# Minibinder design against a Parabasalia eIF4E family protein

The target is a eukaryotic initiation factor 4E family protein from Parabasalia.

Target sequence: MSIEKDGTLYREWTLWYLIPDRYTMKEAAWKDFLHPIADFDTIDKFWAAFNSIEKASLLPKGCRYYVFRKGILPLWEDHANISGHEVSIEHTIAKAKKPKVNDRWEDVLFSVIGESFPYSDKINGVEFTVRTETFKIGVWVSQTPYEVTNAISAELAKLIRWNTPVKVSEIKI

Starting minibinder: MSELERILRRIQIMFEQFENNPKKSKDSSYRKRLRDVVEEADELAKEEGKEDDEEVVEFLEKVKKKLK

The predicted pose of the binder on its target:
């Protein structure tokens, strides 16, 4: 077991930022508001990118961060995502302690890029979204049997511990 | 990959930031989060029979020394 040899992650990831137009646009236009920030395949590159962006809980309403496998777009119409599932949990903004929200986002994110989730090879990426009244953390899972999504859901609940139910939603156009 | 290998990778990710960011290394919440993962790694090492694995022991001891 080579723990400290080179700090290489198991795969390459892309960090994305999404800024929706103030004047709501068609769903098909969402890719125009999706911006890649950085690619990384090592721990030090990850931190260089992650330390350069705003804390997730301070994002404006409607904005999102995504961290996805290089080559998979964080869009429902990407072939890797079609017919998969989003496993997510939400926390009411009014009740949230923002530093703790950032900590929970980090814990989930570290588990995704470190591949410590069960069935980690079925995880395409992870998102943080500021919705109207909630923060949302979601793990995007490829098309798999419900056994896989259930195991991932259980791990998400364990990492977050928000006392709100984990939601599983099918990714379809 | 074993559960121990996966959790050690999480520790590596956190420890890199800990070592290179003075604000994080002094942050009591970050230190507690890292300590909790290290404790989980210790239990997994026992369960998987890796208590005498030199790389595992050296790495965890290195992290524990910095957490003191």
């Amino acid at each position: 077991m080579s723990i400290e040899k080179d700090g290489t992650l198991y795969r390459e990831w892309t960090l994305w930022y999404l800024i929706p137009d103030r004047y709501t646009m068609k769903e098909a236009a969402w890719k125009d508001f999706l911006h890649p920030i950085a690619d990384f395949d090592t721990i030090d590159k990850f931190w260089a990118a992650f330390n350069s962006i705003e804390k997730a809980s301070l994002l404006p309403k409607g904005c999102r961060y995504y961290v996805f496998r290089k080559g998979i777009l964080p869009l429902w119409e990407d072939h890797a995502n079609i017919s998969g599932h989003e496993v997510s949990i939400e926390h009411t903004i009014a009740k949230a302690k923002k530093p703790k929200v950032n900590d929970r986002w980090e814990d989930v994110l570290f588990s995704v890029i470190g591949e410590s989730f069960p069935y980690s090879d079925k995880i395409n990426g992870v998102e943080f979204t500021v919705r109207t009244e909630t923060f949302k953390i979601g793990v995007w899972v490829s098309q798999t049997p419900y056994e896989v999504t259930n195991a991932i859901s259980a791990e998400l609940a364990k990492l977050i511990r928000w006392n709100t139910p984990v939601k599983v939603s099918e990714i379809k156009i | 990959m074993s559960e121990l290998e996966r959790i050690l990778r999480r520790i590596q990710i956190m420890f890199e930031q800990f070592e290179n960011n003075p604000k994080k290394s002094k942050d009591s919440s970050y230190r507690k989060r890292l300590r909790d993962v290290v404790e989980e790694a210790d239990e997994l090492a026992k369960e998987e029979g890796k208590e005498d694995d030199e790389e595992v022991v050296e790495f965890l001891e290195k992290v524990k020394k910095k957490l003191k």

Every structure and outcome here is a computational prediction, and none is a laboratory measurement.

## Helix 3 and the acidic patch

We begin with R33V. Binder R33, on helix 3, forms salt bridges with target D103, E106 and D107. The binder bearing R33V is predicted to fall far short of the starting design, which remains the current lead. No reliable bound structure emerges, probably because a short, neutral valine cannot pair with this acidic cluster.

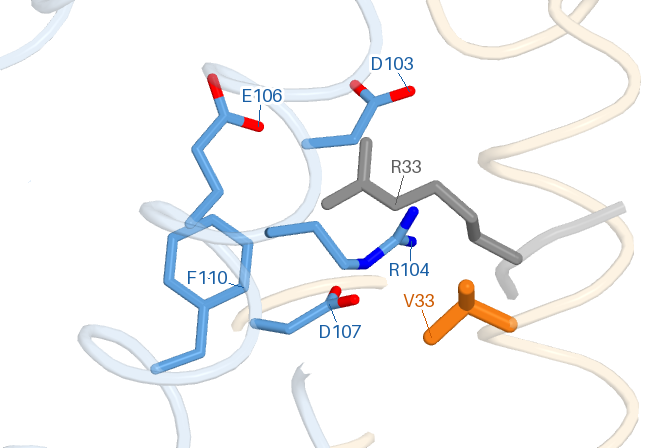
R33V near target D103, E106 and D107, with the old side chain gray, the new one orange and target residues blue. These views use one predicted model apiece and draw its polar contacts as dashes; the text goes by what most predictions agree on, which may be fewer bonds.

## Helix 1 and the hydrophobic patch

E16S changes a helix 1 glutamate that rests against target I43 and W47. Our calculations indicate that it disfavors complex formation relative to the current lead. Serine only grazes those residues and target D44, suggesting that this position needs a longer side chain.

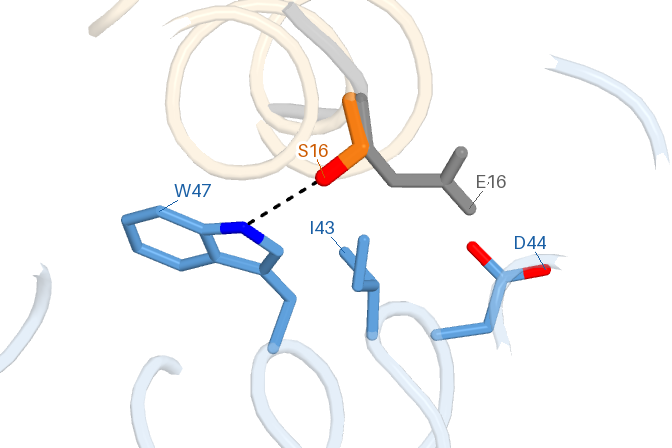
E16S beside target I43, D44 and W47.

I13W replaces an isoleucine nestled among target I43, W47, F110 and I113. This variant's predicted affinity is lower than the current lead's. Tryptophan reaches target I3, L9, F46 and G114, but loses W47, and the binder shifts. The ring seems too bulky to fit without disturbing the interface.

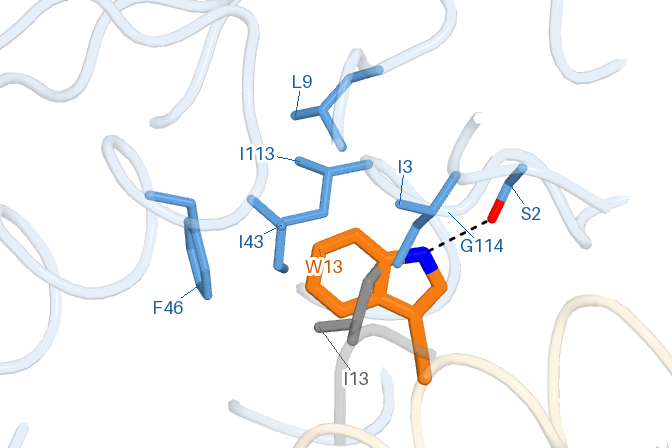
I13W among target I3, L9, I43, F46 and I113.

I13K puts lysine into the same hydrophobic pocket. Its modelled binding is far poorer than the current lead's, and the binder finds no dependable placement. The likely cause is the cost of burying a charge among nonpolar side chains.

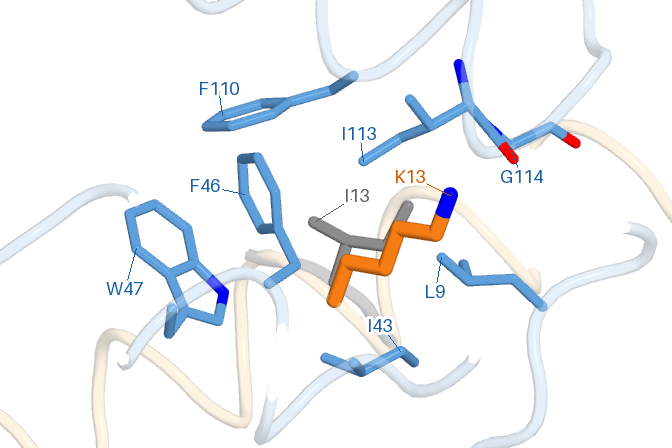
I13K, overlaid on the earlier design's pose, with target I43, F46, W47, F110 and I113.

The next variant combines E5D, I13L and E16P, all on helix 1. Binder E5 touches target M1, while binder I13 and E16 both contact target I43 and W47. Compared with the current lead, it shows a predicted loss of affinity. Binder D5 has no consistent partner, L13 stops packing against target W47, and P16 only brushes target I43. Proline may also distort the helix, but no single edit can be blamed.

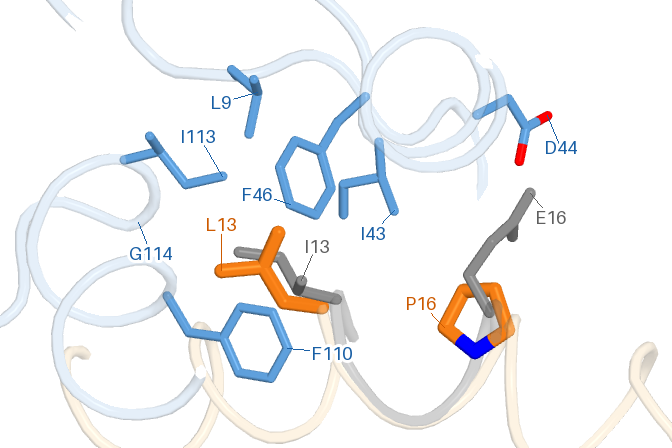
I13L and E16P near target I43, D44, F110 and I113.

## The binder's N-terminal region

M1P alters the binder's first residue, which lies in a loop against target Y10. The prediction is probably tighter binding, so M1P joins the current lead. Proline keeps the Y10 contact, while binder R6 now packs against target E115 and binder I13 against target L9. A stiffer terminus may seat the helix better, though the local contact does not explain the gain.

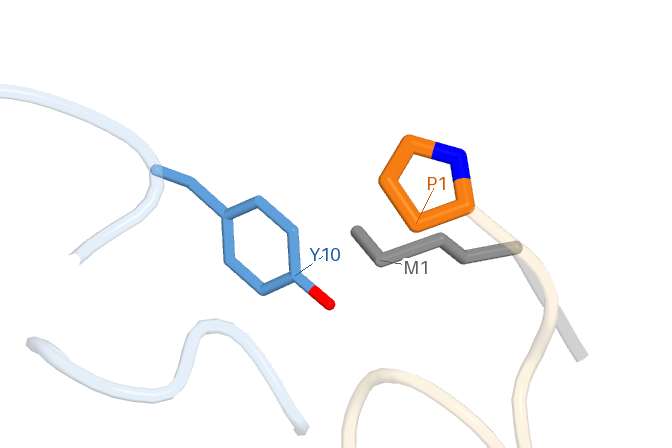
M1P beside target Y10.

R6L replaces a helix 1 arginine that lies along target E115 and S116, hydrogen bonding to the E115 backbone and to S120. The binder bearing it is predicted to do far worse than the current lead. Leucine packs against target Y10, E115 and S116 but makes no hydrogen bonds. Packing alone appears insufficient beside this polar loop.

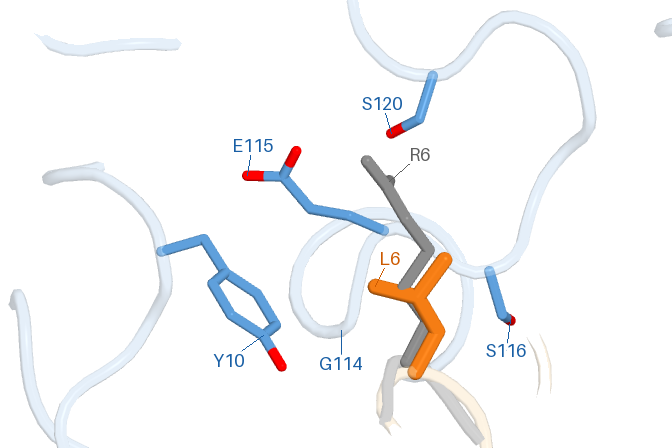
R6L near target Y10, E115, S116 and S120.

Q12R changes a helix 1 glutamine that touches target I3 and hydrogen bonds to the backbone of target I3 and D6. Calculations indicate that it favors complex formation, and it enters the current lead alongside M1P. Arginine bonds to the backbone of target E4 and packs against E4 and I43. Its length and positive charge plausibly suit a site bordered by both hydrophobic and acidic residues.

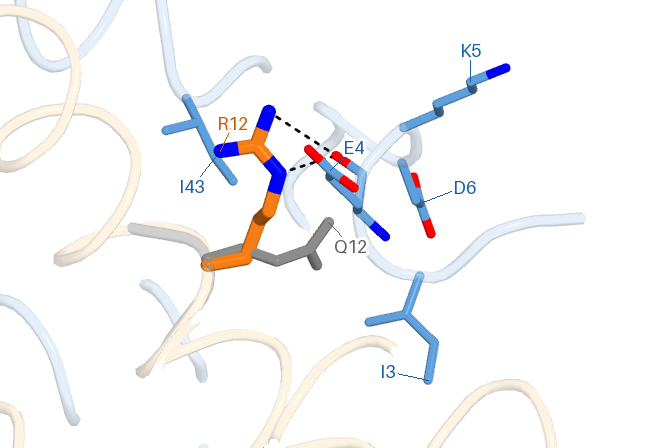
Q12R with target I3, E4, D6 and I43.

R6H returns to the arginine bonded to target E115 and S120. Its predicted affinity is about the same as the current lead's, and the edit is not kept. Histidine packs much as leucine does, but also hydrogen bonds to the backbone of target G114 and E115. Bonding to this loop thus seems to matter more than arginine itself.

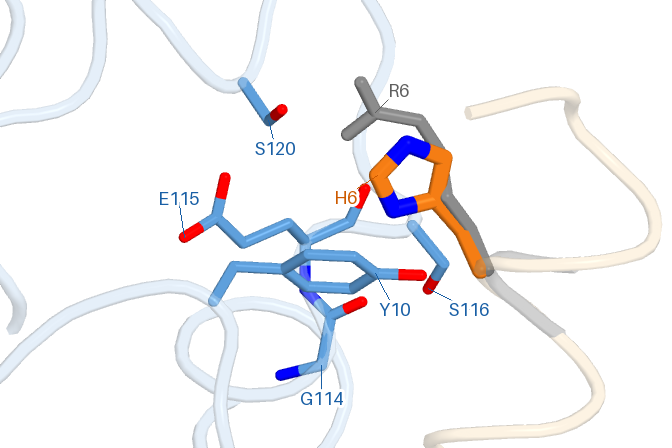
R6H near target Y10, G114, E115 and S116.

## Contacts around target T8 and Y10

R9V, I13V and E55R come together. Binder R9, on helix 1, forms a salt bridge with target D6, hydrogen bonds to T8 and packs against Y10. Binder I13 fills the hydrophobic pocket, and binder E55, on helix 4, touches target I3. Modelled binding parallels the current lead, which stays unchanged. Binder V9 packs against target Y10 and G114, V13 keeps most pocket contacts, including W47, and R55 bonds to the target M1 backbone. Gains and losses could be cancelling.

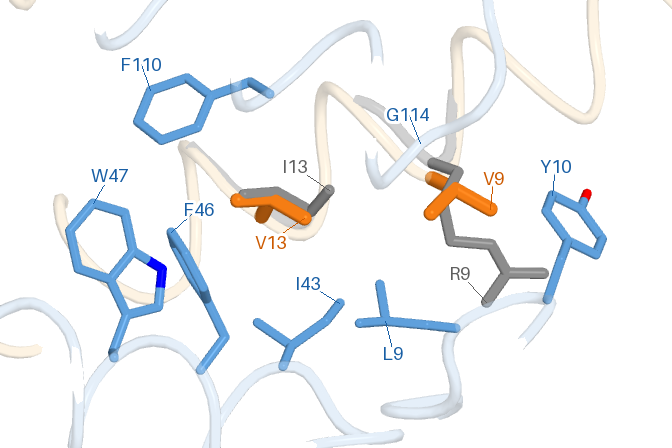
I13V and R9V among target Y10, I43, W47, F110 and G114.

R9M alone replaces the arginine that engages target D6, T8 and Y10. It shows essentially no change in predicted affinity and is not carried forward. Methionine gives up the polar contacts but packs against target L9, Y10 and G114. Nonpolar packing can apparently stand in for the salt bridge and hydrogen bonds.

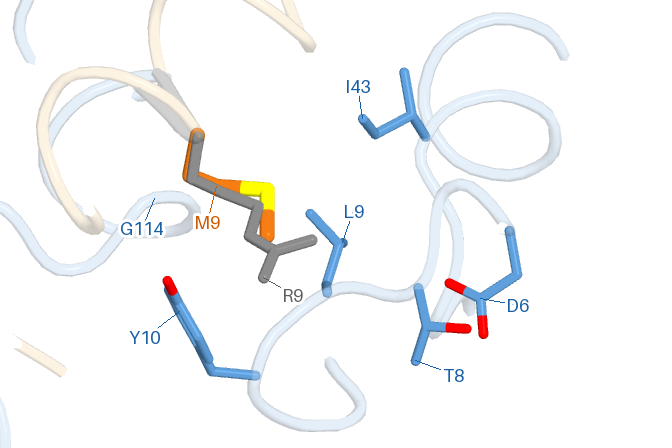
R9M near target D6, T8, L9, Y10 and G114.

R9N puts a short amide at that position beside target D6, T8 and Y10. The prediction is probably much looser binding than the current lead. Asparagine touches only target G114. Arginine, valine and methionine all pack against Y10, so losing that contact along with the polar ones is a likely cause.

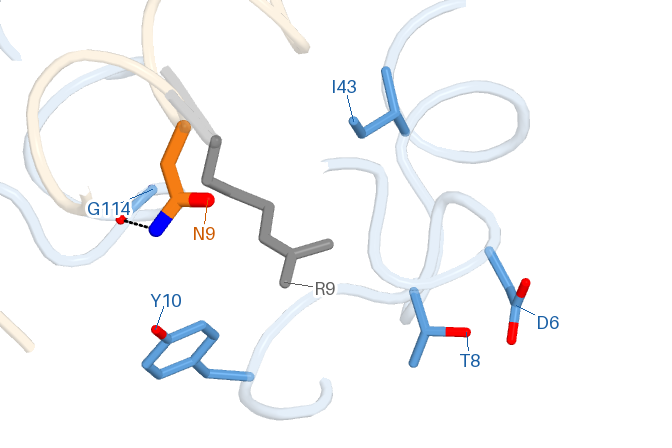
R9N near target D6, T8, Y10 and G114.

## The target surface from D103 to S116

R33Q replaces the arginine paired with target D103, E106 and D107. The binder bearing it is predicted to underperform the current lead by a wide margin. Glutamine hydrogen bonds to D107 and the D103 backbone, but cannot form salt bridges. Together with R33V, this points to positive charge as the important feature.

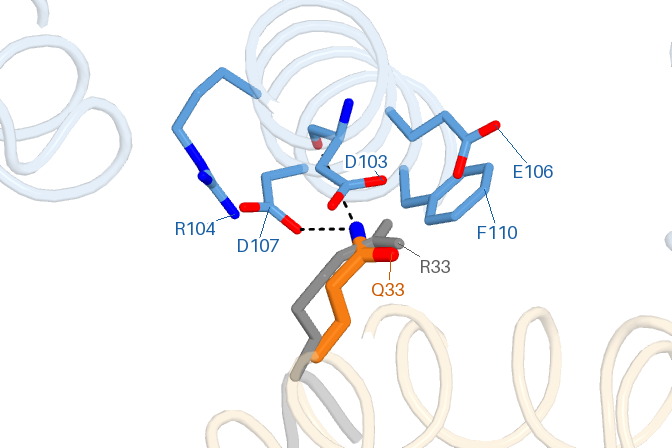
R33Q facing target D103, E106 and D107.

E5N, R10V and S29G form the next variant. Binder E5 only skims target Y10. Binder R10, on helix 1, packs against target F110 and hydrogen bonds to S111 and S116, and binder S29, on helix 3, bonds to target D103. Calculations indicate that the combination strongly disfavors complex formation relative to the current lead. No trustworthy complex results. Valine and glycine both remove hydrogen-bonding groups, but the edits' effects cannot be separated.

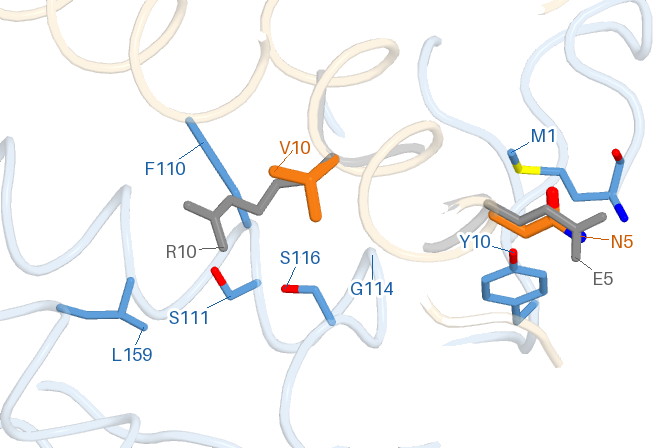
R10V and E5N near target Y10, F110, S111 and S116.

I13L now appears alone, replacing the isoleucine that contacts target L9, I43, F46, W47, F110 and I113. Its predicted affinity is far below the current lead's. Leucine stops packing against L9 and W47, and binder E16 also loses W47. These isomers differ in where they branch, so the pocket seems to select for shape as well as hydrophobicity. Valine, which branches as isoleucine does, keeps the W47 contact.

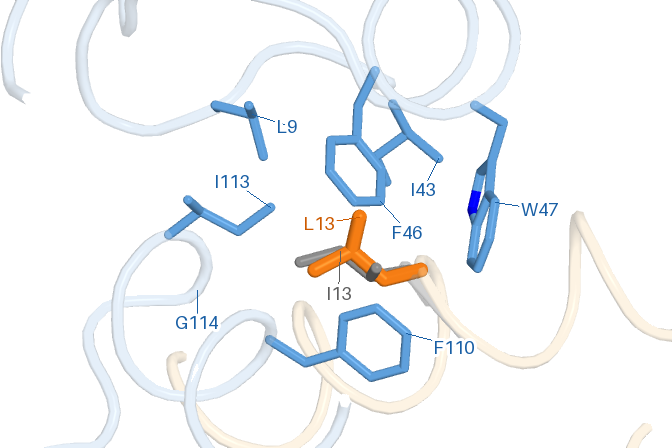
I13L among target L9, I43, F46, W47 and F110.

R10E reverses the charge of the residue touching target F110, S111 and S116. Its modelled binding falls far below the current lead's. Glutamate keeps the packing and the S116 hydrogen bond, losing the bond to S111. So modest a change in contacts hardly explains the drop, and repulsion from nearby target D107 and E155 is a plausible cause.

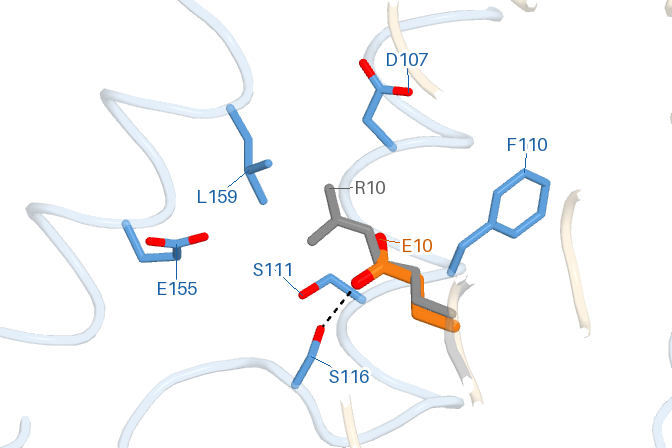
R10E near target D107, F110, S111, S116 and E155.

Another variant combines R9K, R10Q and E16Y. Binder R9 engages target D6, T8 and Y10, binder R10 meets target F110, S111 and S116, and binder E16 rests on target I43 and W47. It shows a predicted gain in affinity over the current lead, and all three edits are kept. Lysine preserves the contacts of binder R9. Glutamine makes the same contacts as glutamate at position 10 without the negative charge, supporting the repulsion idea. Tyrosine covers target I43 and W47 and adds D44. Its broad ring may help, but no variant isolates its contribution.

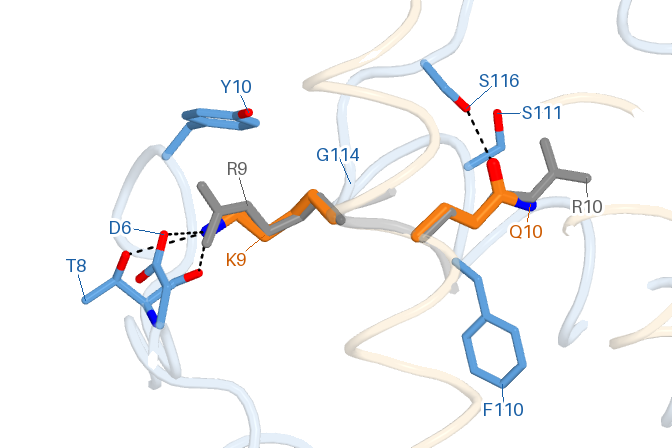
R9K and R10Q near target D6, T8, Y10, F110, S111 and S116.

## The complete interface

The best design overall carries M1P, R9K, R10Q, Q12R and E16Y. It is predicted to bind far better than the starting design, with a confidently modelled interface.

Final minibinder: PSELERILKQIRIMFYQFENNPKKSKDSSYRKRLRDVVEEADELAKEEGKEDDEEVVEFLEKVKKKLK

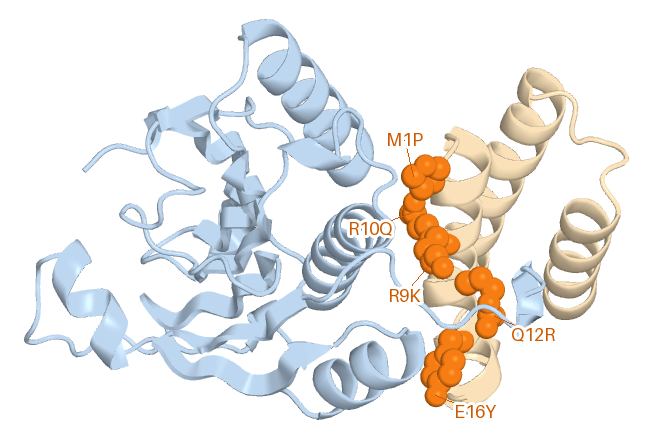
The final complex, with the target pale blue, the binder pale orange and side chains that differ from the start as orange spheres.

## What this target wants from a binder

The predictions favor two anchors. Binder position 13 wants isoleucine in the pocket lined by target I43, F46, W47, F110 and I113. Valine may be tolerated, though it appears only with other edits, while leucine, tryptophan and lysine are disfavored. Binder position 33 wants arginine's positive charge against target D103, E106 and D107, and neither valine nor glutamine substitutes.

Around these anchors, the predictions favor a hydrogen bond donor, arginine or histidine, at binder position 6 for the backbone near target E115, and disfavor leucine. Binder position 9 should pack against target Y10, as arginine, lysine and methionine do and asparagine does not. Binder position 10 suits arginine or, in the combination tried, glutamine, bonding to target S116, and should avoid negative charge.

Proline is favored at binder position 1, and arginine at position 12, where it reaches target E4 and I43. Binder position 16 appears to need a side chain large enough to cover target I43 and W47, such as glutamate or tyrosine. Serine is best avoided there, and probably proline too.